Designing a minibinder for the nucleoid-associated protein MESMUL_09060

The surface this binder covers is the exposed edge of a beta strand and the helical face beside it, where hydrophobic side chains are bordered by charged ones. It belongs to the nucleoid-associated protein MESMUL_09060 from Sutterellaceae, and the sequence used may be just one domain of that protein.

Target sequence: MRGNINSLMAQAAKMQQNLQRLQSELANVEVTGEAGSGAVKVTMTCKYVCKQIQIDPSLYDEDRDMIEDLVTAAVNAALKEVERTTQERMKVATAGMPLPPGMRF

Starting binder, 81 residues: MSRDERIDRKLRELAERYQRAFAEEFRLKDVRIRVEREGDRFSLEIRLHVPGNPALARALVKLLATDVAAETVRIMREGRR

The binder lays its second strand along the target's strand from C50 to I55, and its second helix across a surface that includes the target's Y48, Y60, I67, V71 and V75. All structures and binding outcomes here come from computation, with nothing measured. Each round makes a change to the current lead, initially the starting binder, and is compared with it.

Round 1 changes D to N at position 67, in the binder's second helix, and the design is predicted to bind worse. The aspartate sits near the target's E68, so removing its charge ought to relieve a repulsion. Yet the variant has no reliable placement on the target, and the contacts do not say why. The aspartate stays.

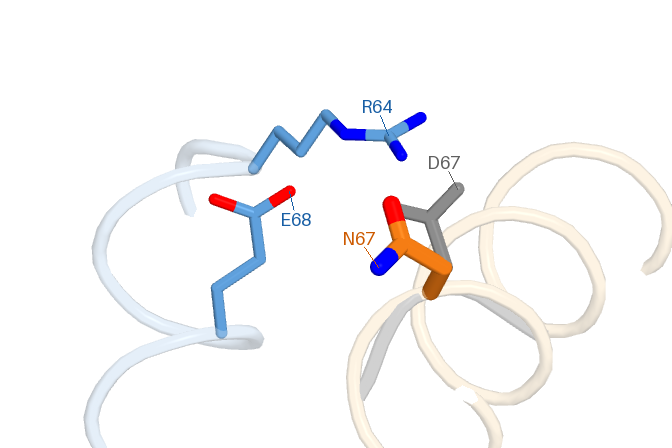
D to N at position 67 near the target's R64 and E68, with the old side chain gray, the new one orange and target residues blue. Here and below, any dashes link polar atoms that lie close in one sampled model; the description keeps to bonds found in a majority of the models.

In round 2, L to Y at position 44 makes the modelled interaction much weaker. This strand leucine pairs its backbone with the target's I53 and rests its side chain against the same residue. With tyrosine, the prediction settles on no dependable arrangement. A large ring with a polar tip is probably hard to fit where the two strands meet.

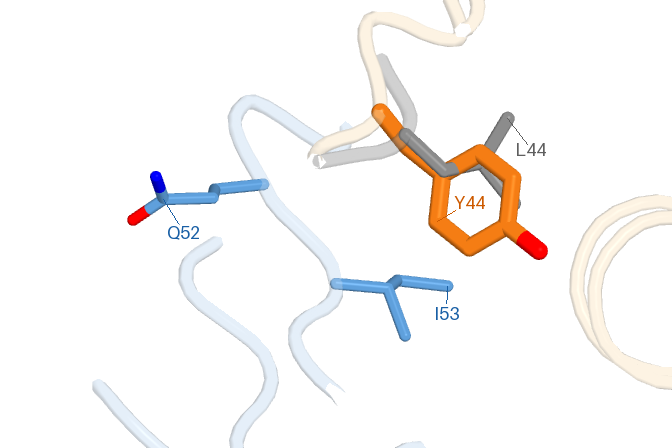
L to Y at position 44, overlaid on the earlier pose, with the target's Q52 and I53.

Round 3 tries R to M at position 41, which is predicted to destabilize the complex severely. The arginine, at the start of the binder's second strand, leans against the target's P57. Methionine could in principle do that too, but the docking becomes uncertain. The positive charge may be what counts, since the target's D56 is nearby.

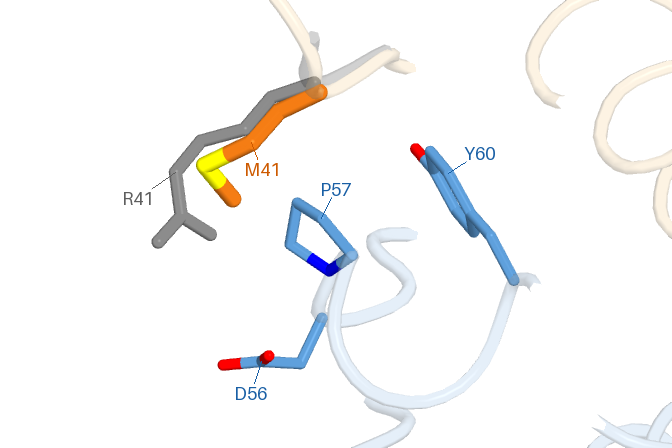
R to M at position 41, with the target's D56, P57 and Y60.

With T to G at position 66 in round 4, predicted binding is far worse. The threonine lies against the target's E68 and hydrogen bonds to its T72, whereas the glycine variant cannot be placed with confidence. Glycine removes the side chain and tends to loosen a helix, and either effect could be responsible.

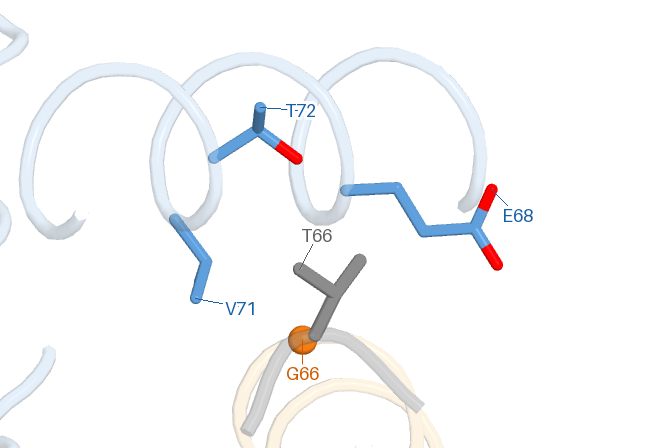
T to G at position 66, overlaid on the earlier pose, with the target's E68, V71 and T72.

Round 5 changes F to V at position 42, and the modelled interaction gets stronger. From the binder's strand, phenylalanine reaches the target's I55 and Y60. Valine keeps I55 and gives up Y60, while the binder's V73 gains a contact with I55. Valine suits a strand, and its smaller size may let the binder's helix settle closer. This variant becomes the current lead.

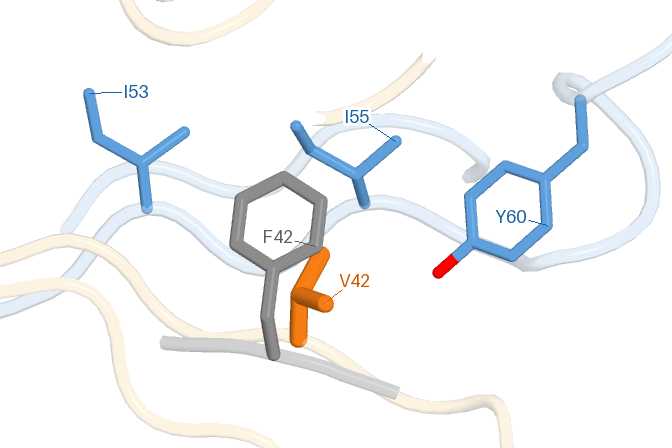
F to V at position 42, with the target's I53, I55 and Y60.

A to G at position 65, in round 6, is predicted to bind much worse. This helical alanine only grazes the target's I53, V71 and V75, yet without its methyl group no trustworthy complex emerges. It may fill a small hydrophobic space while also steadying the helix.

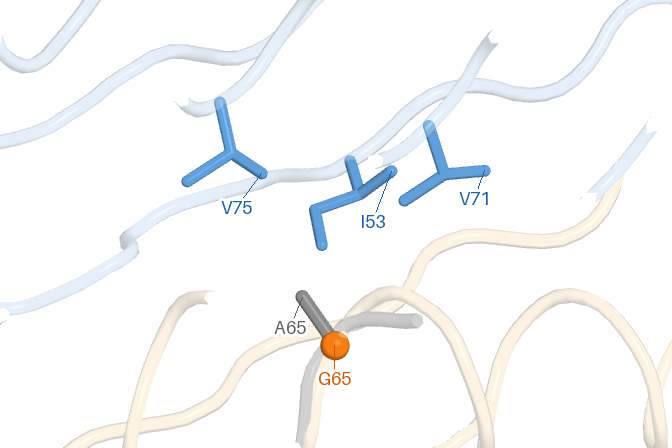
A to G at position 65, overlaid on the earlier pose, with the target's I53, V71 and V75.

Round 7 makes A to V at position 65, and the modelled interaction weakens sharply. Valine makes firmer contact with the target's C50, I53 and V75, and the binder's K62 now reaches the target's L79, so added contact is no guarantee of improvement. Taken with glycine, this suggests a space sized for a methyl group, or a need for alanine's strong helix preference, which both replacements lack. Alanine remains.

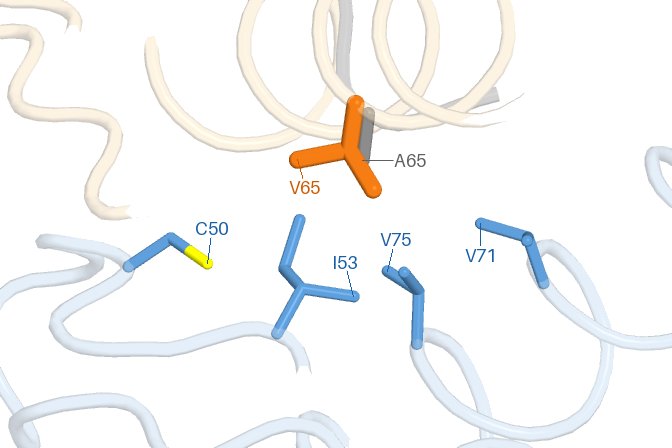
A to V at position 65, with the target's C50, I53, V71 and V75.

In round 8, E to K at position 45 is predicted to destabilize the complex greatly. The glutamate lies alongside the target's K51 in the paired strands, while lysine only brushes C50 and K51. Charge is the likely reason: the binder's R47 already sits near K51, and the reversal puts more positive charge where an acid had been offsetting it.

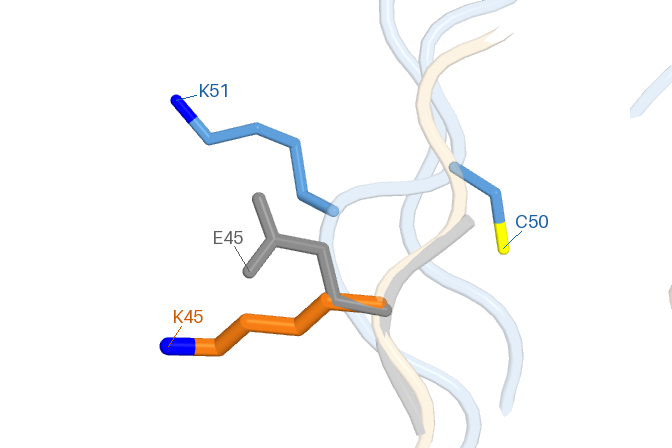
E to K at position 45, with the target's C50 and K51.

Round 9 shortens E to D at position 71, and predicted binding is essentially unchanged. Both acids form a salt bridge from the binder's helix to the target's R64, whose long, flexible side chain can presumably accommodate either. The current lead keeps its glutamate.

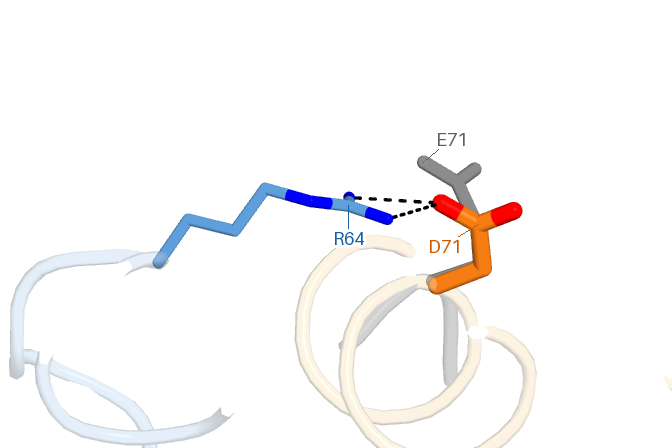
E to D at position 71, with the target's R64.

Round 10 brings A to E at position 57, and the design is predicted to bind better. Both residues sit against the target's Y48, near the start of the binder's second helix, so the contacts do not explain the gain. Glutamate is often favorable in a helix's first turn, and its charge may suit the target's nearby K47, though no salt bridge is seen. The change joins V42 in the current lead.

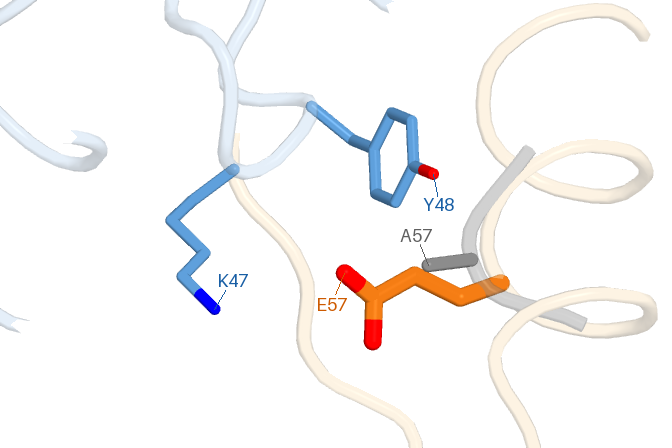
A to E at position 57, with the target's K47 and Y48.

The modelled interaction becomes far weaker with round 11, V to E at position 73. This helical valine nestles among the target's I55, Y60 and I67, and the glutamate variant finds no convincing position on the target. Burying a carboxylate in such a hydrophobic patch would mean stripping away its water with little in return.

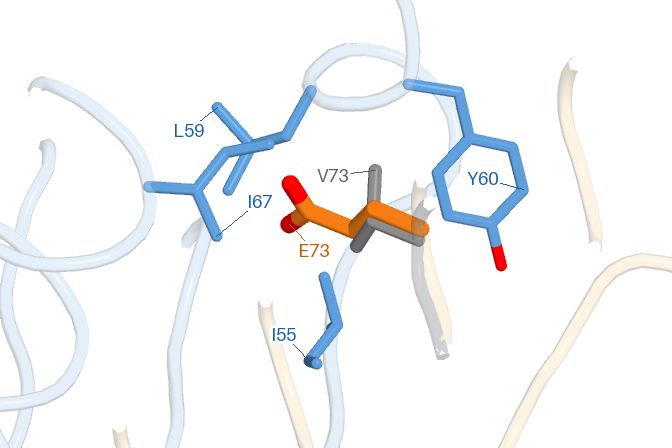
V to E at position 73, overlaid on the earlier pose, with the target's I55, L59, Y60 and I67.

Round 12, R to M at position 77, is predicted to bind far worse. In the current lead this arginine, near the end of the binder's helix, hydrogen bonds to the backbone of the target's Y60. Methionine cannot donate that bond, and the binding geometry is left unresolved. Losing a positive charge near the target's D61 and E62 may add to the cost.

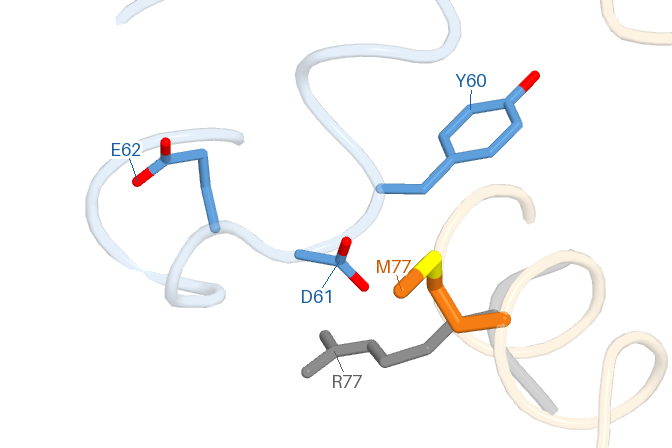
R to M at position 77, overlaid on the earlier pose, with the target's Y60, D61 and E62.

In round 13, A to N at position 70 strongly destabilizes the predicted complex. Alanine sits against the target's R64. Asparagine keeps that contact and also touches and hydrogen bonds to the target's E68. Elsewhere, though, the binder's E45 loses the target's K51, and its D67 moves away from E68. The larger residue may shift the whole binder, and it is also a poorer helix former.

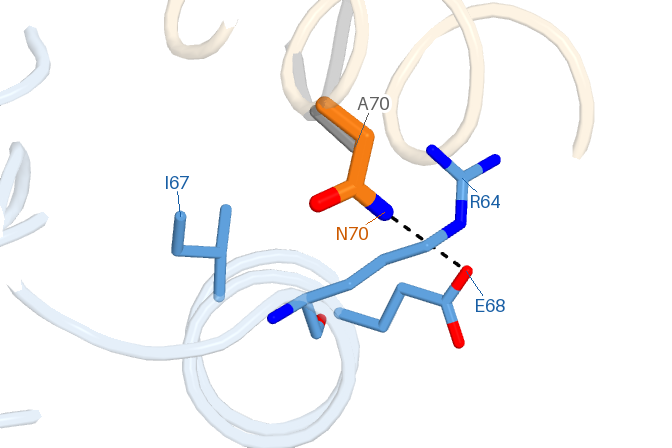
A to N at position 70, with the target's R64, I67 and E68.

Round 14 changes T to V at position 66, which is predicted to stabilize the complex. Valine has threonine's shape with a methyl in place of the hydroxyl. It gives up the hydrogen bond to the target's T72 but makes close contact with E68, V71 and T72. Together with the glycine result, this suggests that filling the space matters more than the hydrogen bond. The current lead now carries V42, E57 and V66.

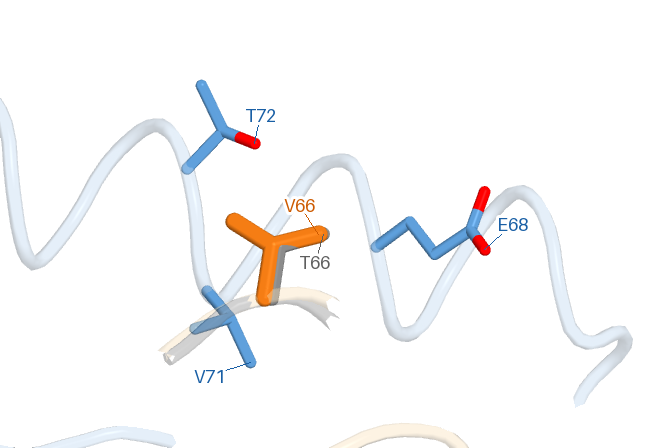
T to V at position 66, with the target's E68, V71 and T72.

Round 15 applies A to G at position 65 to this updated lead, and predicted binding again falls a long way. The alanine still makes only light contact with the target's I53, V71 and V75, and glycine again leaves the docking in doubt. The neighboring valine evidently cannot make up for the missing methyl group.

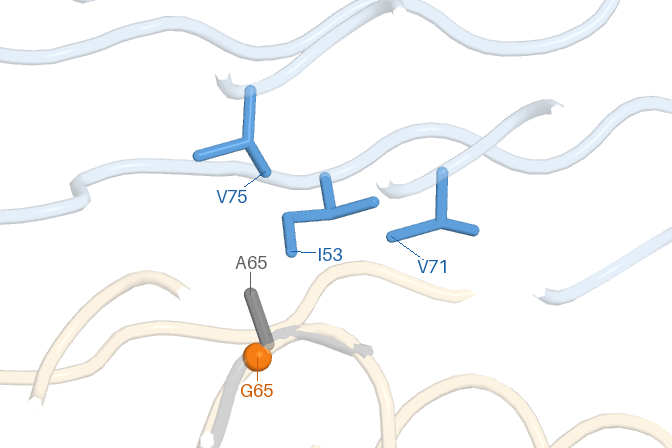
A to G at position 65, with the target's I53, V71 and V75.

V to L at position 31, in round 16, leaves the modelled interaction about as strong as before. Neither residue makes lasting contact with the target from this binder loop, so a conservative swap has little to act on. Valine is retained.

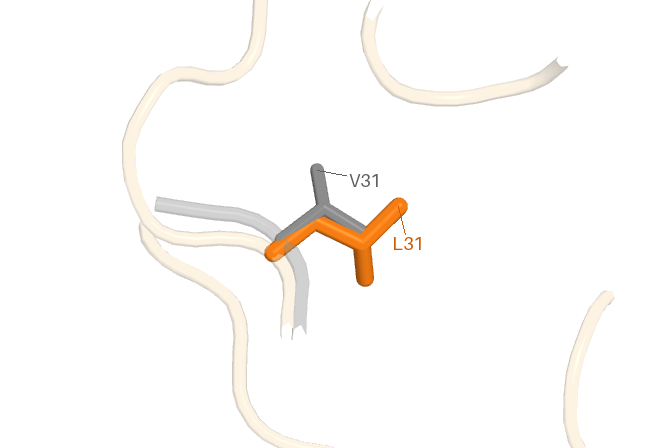
V to L at position 31, with no target residue close enough to draw.

Round 17 makes K to L at position 62, and the design is predicted to bind about equally well. From the binder's helix, lysine lies against the target's V75 and hydrogen bonds to N76. Leucine keeps V75 and trades the bond for contact with T72, while the binder's V66 loses the target's V71. Gains and losses seem to cancel, and lysine stays.

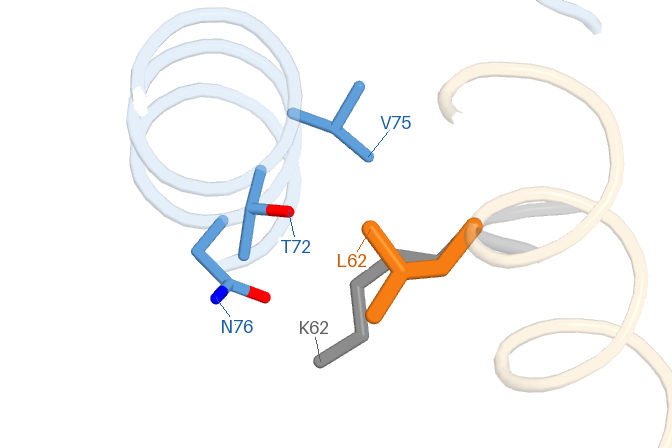
K to L at position 62, with the target's T72, V75 and N76.

In round 18, S to F at position 43 makes the modelled interaction much weaker. The strand serine hydrogen bonds to the target's Q52. Phenylalanine instead lies across Q52 and Q54, and the binder's R58 and V66 lose their respective contacts with the target's L79 and V71. The ring seems a poor match for these polar neighbors and may disturb how the helix sits.

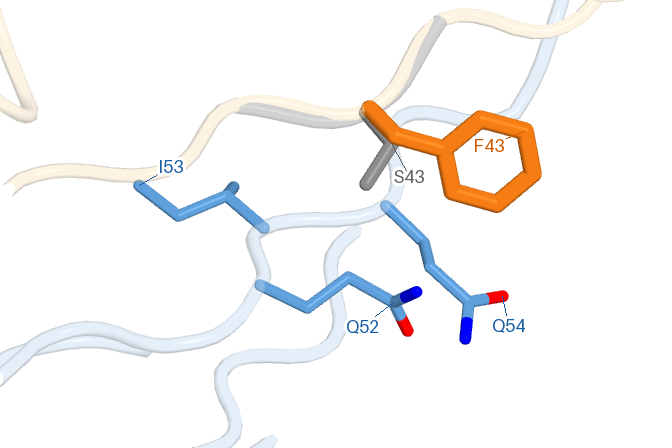
S to F at position 43, with the target's Q52, I53 and Q54.

The best design is the one from round 14, combining F to V at position 42, A to E at position 57 and T to V at position 66. It is predicted to bind far better than the starting binder, and its interface is modelled with confidence.

Final binder: MSRDERIDRKLRELAERYQRAFAEEFRLKDVRIRVEREGDRVSLEIRLHVPGNPALERALVKLLAVDVAAETVRIMREGRR

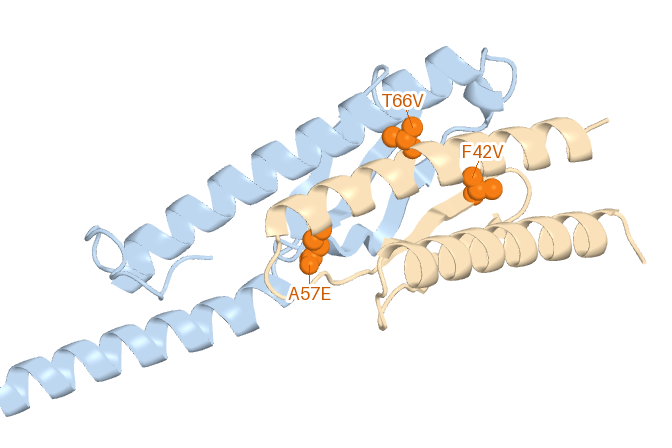
The whole final complex, with the target pale blue, the binder pale orange and the side chains that differ from the start as orange spheres.

The predictions favor a binder that pairs a strand with the target's edge, through backbone hydrogen bonds from binder positions 44 and 46 to I53 and C50, and fills the adjoining surface with modestly sized nonpolar side chains. On the binder, that means valine at 42, 66 and 73, leucine at 44, and alanine at 65 and 70. Around this core they favor polar residues matched to the target: serine at 43 for Q52, glutamate at 45 for K51, either acid at 71 for R64, and arginines at 41 and 77, which in the final model reach D56 and the backbone of Y60 and E62. Glutamate is preferred to alanine at binder position 57, and aspartate to asparagine at 67, for less clear reasons, while 62 accepts lysine or leucine.

The predictions argue against aromatic rings at binder positions 42 to 44, glycine in the contacting helix, a charge at 73, a positive charge at 45, and methionine in place of either of those arginines. They also disfavor the larger residues tried at 65 and 70, even though these add contacts.